# Side-chain swaps in a minibinder against a WHG domain-containing protein

The target is a WHG domain-containing protein from Micrococcales.

Target sequence: MSLAALAERLGVKVPSLYKHVDGLPALHRLVEVRAKSEIADVLARATVGRSRDDALDALAFAYRDWARRHPGRYEATVTAPSADDPSSMEASGRAVGVMFDALAGYGLTGDDAIDATRSFRAAIHGFIALEAVGGFGMPRDVDLTFRRLVAALRLSLGEWSRVSA

Starting binder sequence: MSASLEAALETVLDIIADLAPQVMRYMRKAINGEELTEEEEAIEILIMLFFRLEARRAAGDDDDDDDEEEEFELIAEYALEARRRLRRR

Co-folded model of the target and the binder:
Amino acid sequence: MSLAALAERLGVKVPSLYKHVDGLPALHRLVEVRAKSEIADVLARATVGRSRDDALDALAFAYRDWARRHPGRYEATVTAPSADDPSSMEASGRAVGVMFDALAGYGLTGDDAIDATRSFRAAIHGFIALEAVGGFGMPRDVDLTFRRLVAALRLSLGEWSRVSA
Amino acid sequence: MSASLEAALETVLDIIADLAPQVMRYMRKAINGEELTEEEEAIEILIMLFFRLEARRAAGDDDDDDDEEEEFELIAEYALEARRRLRRR
């Protein structure tokens, strides 16, 4: 059944835009929280029972796979939560916590864990974003490039304190 | 709260999340009073249907009559069809 036929059966037509504008920020927050909770669960499941390189590999591949399957939800996870939004803060904290637990296997805590997590996420996000717009046009296996990126990140995490000095 | 209402809410919210770029574009245009495309009009209807379900949930309707269940199924079908048509790259 077409969208038009379904709308007719449901008794809806395109209304004045102003009828629901006040609810849009709340809807956006619901989408954001849902997306952040979902990626936190995905990452947690991928890393359970794993450590160091094995955990980091599982984390990176799960992150990329989820972002590829759910590009809209992925966009909703990119911005930092507002301090005024406890649900978004909680969902973001769960995802960050999974990443911190993975990094703890490299001895990274406190400020080192923050900087390393930001670096890891930036690298993975950059890859995902370029891949999504067809930015890898050269005839080379993109999956292999991603594996090599993750391997480079593992090496940098193992030497993080020397990089941060 | 009926199980069919909750299932419809989950389906619609899930699809709104899948269509987040289109939803964000709609929100920006709605705030600025800009003219909508046909795709953005479909997004507006999807959002209206989400708020219709939320209003039912907030009202606390506990009865599962056939007319309500048919409506929830049609709302979920609208959302599924919208995702099918609008997720294209």

All structures and changes in binding described here are computed predictions, and none has been confirmed by measurement.

## Contacts near target R34, L27 and L3

The swap E10W seems to hurt predicted binding severely. E10, on the binder's first helix, forms a salt bridge with target R34. Tryptophan is bulky and cannot pair with that positive charge, and the variant has no reliably modelled pose. The starting design remains the best design so far.

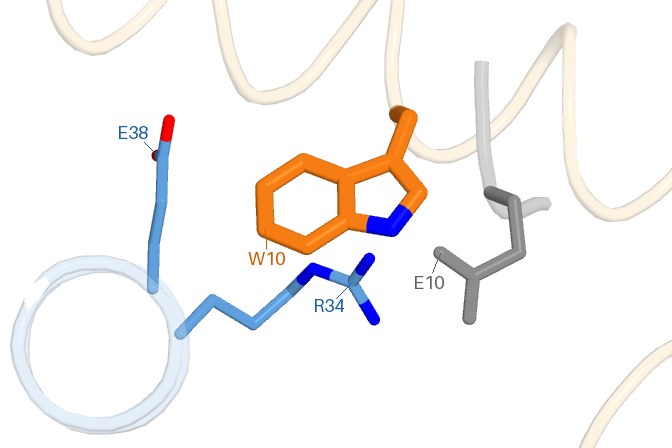
E10W is shown with target R34 and E38, with the old side chain in gray, the new one in orange and target residues in blue. Throughout, dashed lines are the polar contacts of just the one model drawn; some don't hold up in repeat predictions, and the text doesn't count them.

The I47M variant's modelled binding falls far below that of the best design so far. I47, on the binder's second helix, rests against target L24 and L27. Methionine is also hydrophobic, but it is unbranched and more flexible, and the complex can no longer be modelled with confidence. Isoleucine's shape may matter here, and it stays.

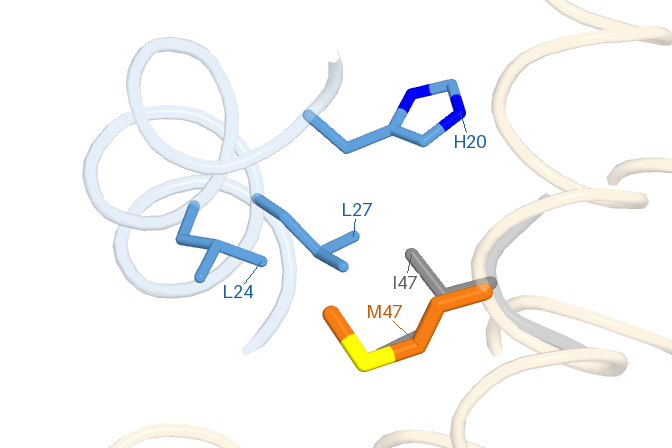
I47M is shown with target H20, L24 and L27.

With A82E, predicted binding deteriorates sharply, and the swap is dropped. A82, on the binder's third helix, only grazes target L3, and glutamate makes no consistent contact. Elsewhere, binder I45 gains target L3 and binder E71 settles against target L10. Binder Y26, E41 and L49 lose their contacts with target H20, V14 and L10, respectively. A larger, charged side chain beside a leucine may disturb the surrounding fit.

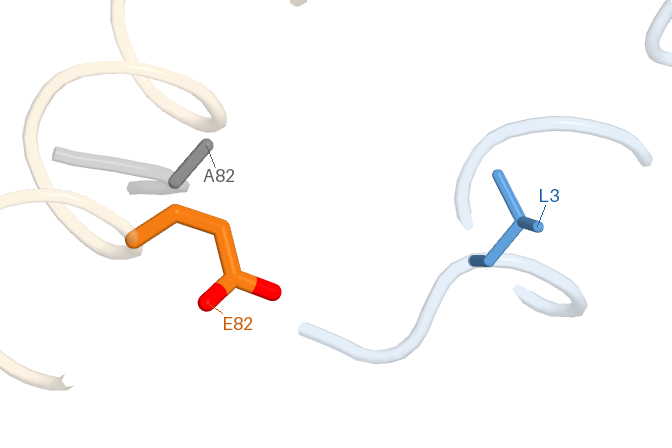
A82E is shown with target L3.

## The surface around target L10

E71I is predicted to be a strongly affinity-reducing change and is not kept. E71, on the binder's third helix, makes only glancing contact with target L10. Isoleucine might seem a natural partner for leucine, yet the variant has no dependable pose. So small an original contact does not explain the loss.

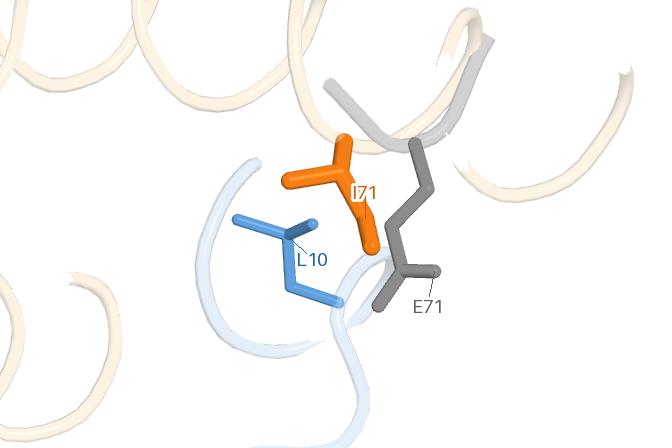
E71I, laid onto the earlier design's pose, is shown with target L10.

Under E71D, the interface is expected to be neither stronger nor weaker. Aspartate brushes target L10 as glutamate does, although binder Y26 loses its hydrogen bond to target H20. Together, the two swaps suggest that acidic character at binder position 71 matters more than length. E71 is retained.

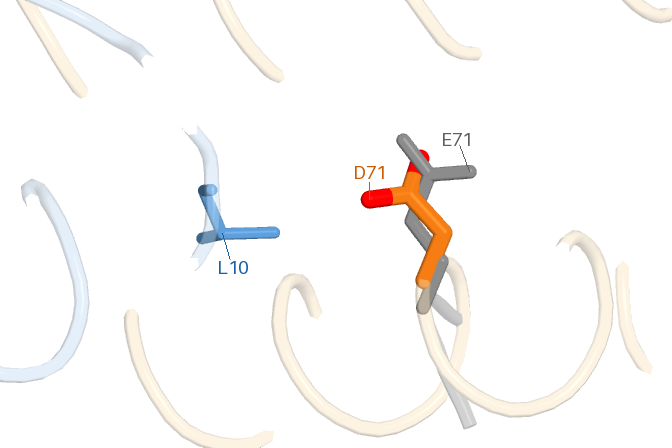
E71D is shown with target L10.

## Target R34 and the L24–L27 patch

Binding is also computed for E10R, which plainly hurts it. The salt bridge with target R34 gives way to two positive charges close together, and binder Y26 again loses its bond to target H20. Both replacements at binder position 10 remove the acid and both fare worse, which suggests that the charge pair is valuable. E10 stays.

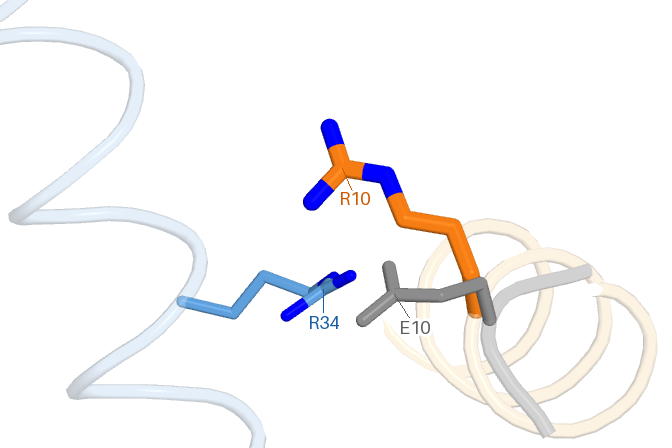
E10R is shown with target R34.

I47F seems to do great harm to predicted binding and is discarded. It puts a rigid aromatic ring where isoleucine meets target L24 and L27, and no trustworthy pose emerges. As with methionine, hydrophobicity alone appears insufficient.

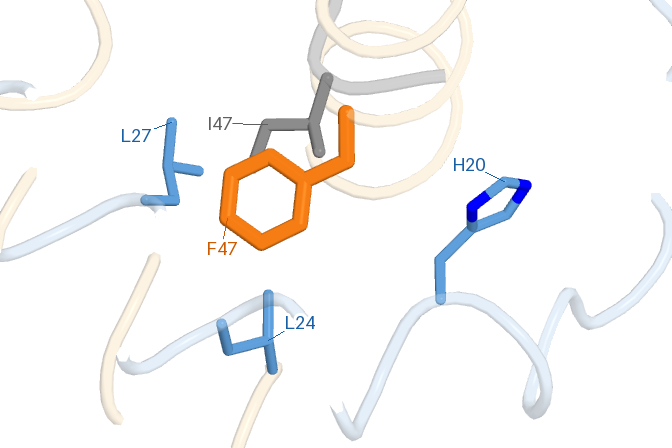
I47F is shown with target H20, L24 and L27.

## The target loops around V12 and G72

The R52L variant's modelled binding parallels that of the best design so far. R52, on the binder's second helix, donates a hydrogen bond to the backbone of target L10. Leucine cannot do so and instead lies against target V12. The pose shifts, bringing binder I47 and M48 against target H20, and M48 against target L3 as well. Binder A20 leaves target G72, and binder E41 and I45 leave target V14. These gains and losses may cancel, and R52 is kept.

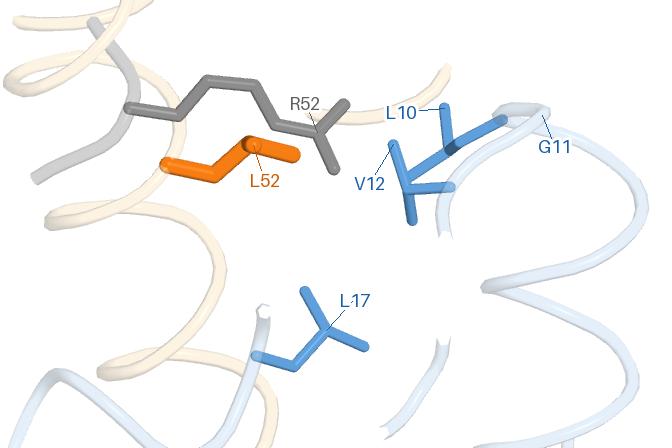
R52L is shown with target L10, G11, V12 and L17.

With A17D, predicted binding deteriorates, so the swap is set aside. A17, on the binder's first helix, sits against target R73. Aspartate forms a salt bridge with that arginine and hydrogen bonds to target H70 and the backbone of G72 and R73, while touching H70, P71 and R73. However, these contacts arise in a different pose, which may satisfy the new charge at the expense of the overall fit.

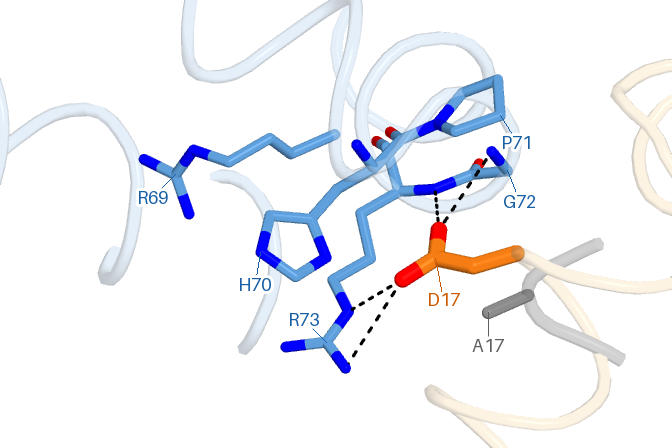
A17D is shown with target R69, H70, P71, G72 and R73, with the old binder laid onto the new pose.

## The target helices carrying L6 and L27

Y78Q is computed to reduce affinity greatly and is not carried forward. Y78, on the binder's third helix, covers target L3, L6 and A7. Glutamine is smaller and more polar, and it leaves the binder without a reliable pose. The broad ring probably anchors this nonpolar patch.

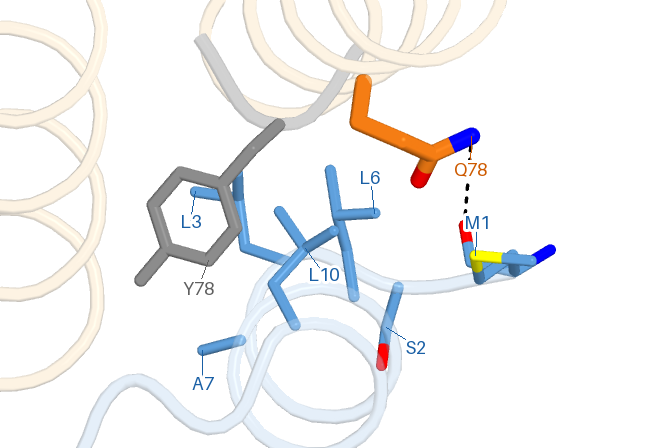
Y78Q is shown with target M1, S2, L3, L6, A7 and L10.

Under I47L, the interface is expected to become far weaker. Leucine has the same size as isoleucine and differs in where it branches, yet this variant also lacks a convincing pose. With methionine and phenylalanine faring similarly, the likely requirement is isoleucine's branch next to the backbone, whether for meeting target L24 and L27 or for the binder's own packing. The starting design is still the best design so far.

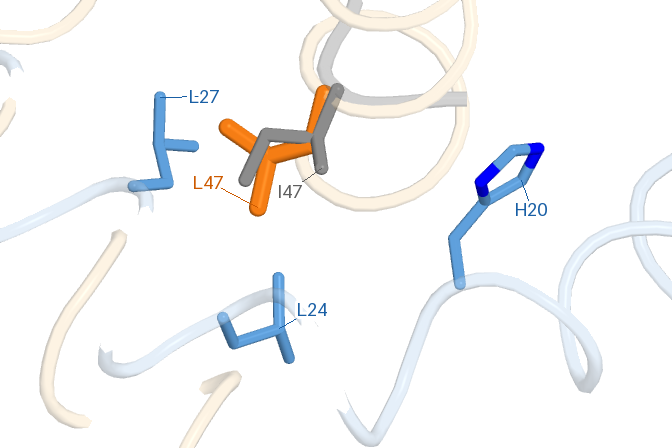
I47L is shown with target H20, L24 and L27.

## The surface around target V31

Binding is next computed for M24F, which helps it greatly. M24, on the binder's first helix, touches only target H28. Phenylalanine keeps that contact and reaches target V31 and A76, so its ring probably covers nonpolar surface that methionine leaves unused. The gain comes even though binder A20 loses target G72, binder I47 loses target L24, and binder Y26 loses its hydrogen bond to target H20. This variant becomes the best design so far.

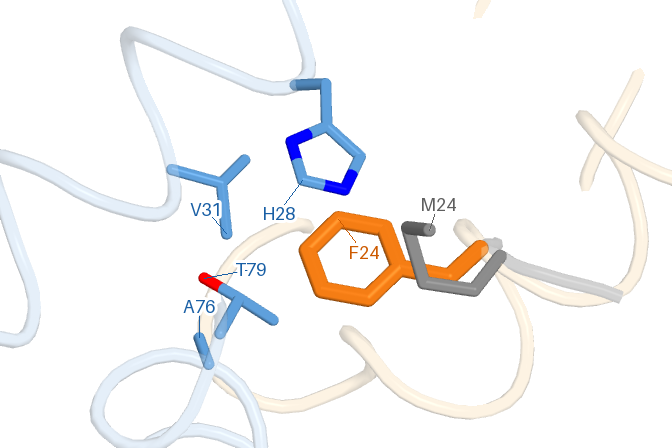
M24F is shown with target H28, V31, A76 and T79.

A17V, added to the M24F design, seems to give predicted binding a clear lift. Where alanine touches only target R73, valine also meets target V31, R34 and A35, and binder D18 now lies against target R73 too. Unlike aspartate at this position, valine adds compact, uncharged bulk, which appears to fill available space. The design carrying both swaps is now the best design so far.

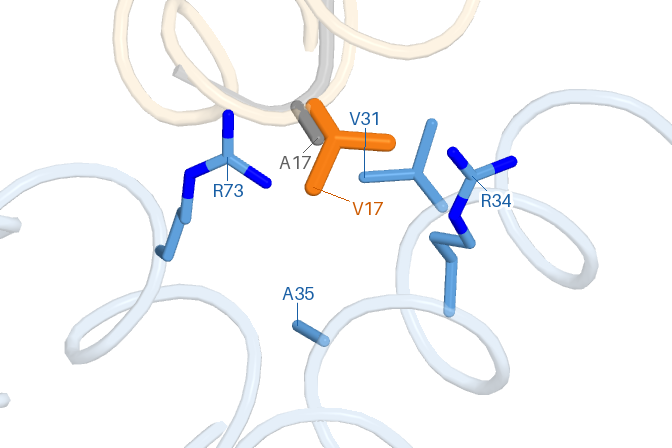
A17V is shown with target V31, R34, A35 and R73.

## Target P15 and the N-terminus

The E44Q variant's modelled binding matches that of the best design so far. Glutamate and glutamine at this site on the binder's second helix both rest against target P15. The contact apparently does not depend on charge, and the swap is not adopted.

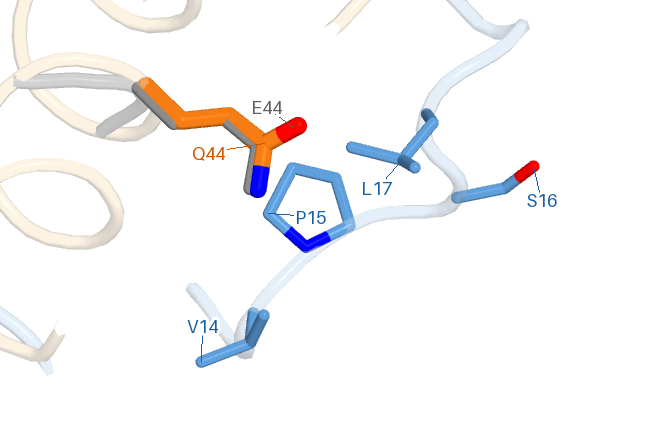
E44Q is shown with target V14, P15, S16 and L17.

With E81F, predicted binding holds steady. E81, on the binder's third helix, touches target L3, and phenylalanine extends the contact to target M1 and L6. The extra packing brings no evident benefit, perhaps because it lies at the target's exposed chain end. E81 stays.

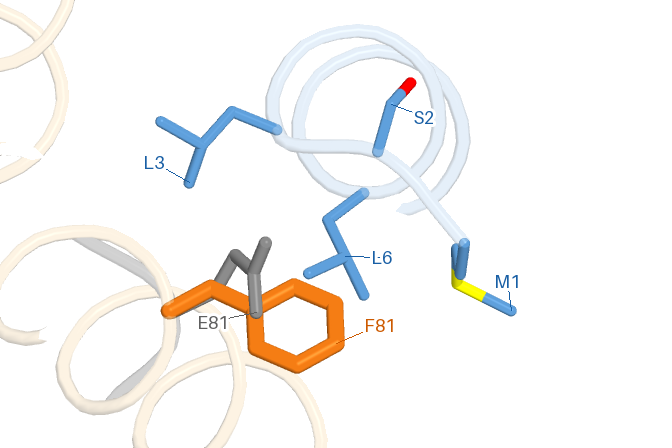
E81F is shown with target M1, S2, L3 and L6.

A42P is predicted to be an affinity-neutral change. A42, on the binder's second helix, scarcely reaches target L3, whereas proline sits against it. Proline often disrupts helices but may be tolerated this near the start of one. The swap is not retained.

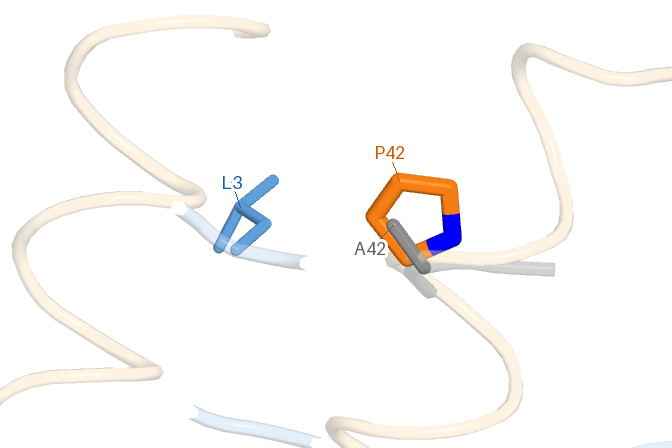
A42P is shown with target L3.

## The interface as a whole

The best design overall carries M24F and A17V. It is predicted to bind far better than the starting design, and its interface is modelled with confidence.

Final binder sequence: MSASLEAALETVLDIIVDLAPQVFRYMRKAINGEELTEEEEAIEILIMLFFRLEARRAAGDDDDDDDEEEEFELIAEYALEARRRLRRR

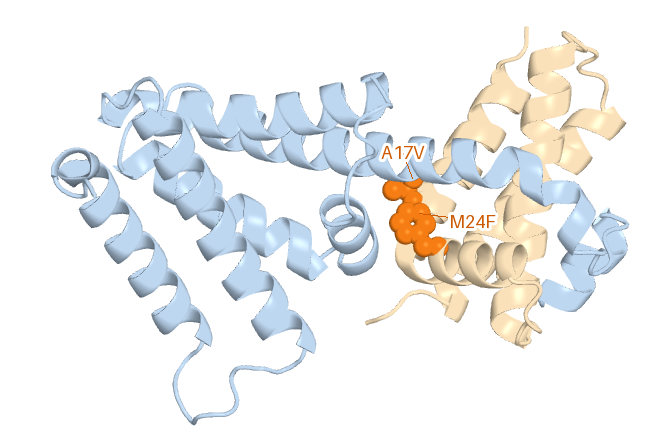
The final complex is shown with the target in pale blue, the binder in pale orange and the side chains that differ from the start as orange spheres.

The predictions favor nonpolar side chains shaped to the surface around target V31. An aromatic ring suits binder position 24, where it meets target H28, V31, A76 and, in the final model, T79. A small branched side chain suits binder position 17. They also favor keeping isoleucine at binder position 47 against target L27, and tyrosine at position 78 over target L3 and L6.

Beside this packing, the predictions favor an acid at binder position 10 to pair with target R34. Binder D14 also forms salt bridges with target R34 and R73, and binder D18 with target R73, although neither is tested by a swap. Binder position 71 accepts either acid, while positions 42, 44, 52 and 81 tolerate the swaps tried without a predicted gain.

The changes to avoid are removing the acid at binder position 10 or 71, adding one at 17 or 82, reshaping the side chain at 47, and losing the ring at 78. Extra contacts alone do not ensure better predicted binding, which improves here when added nonpolar bulk fits the surface around target V31.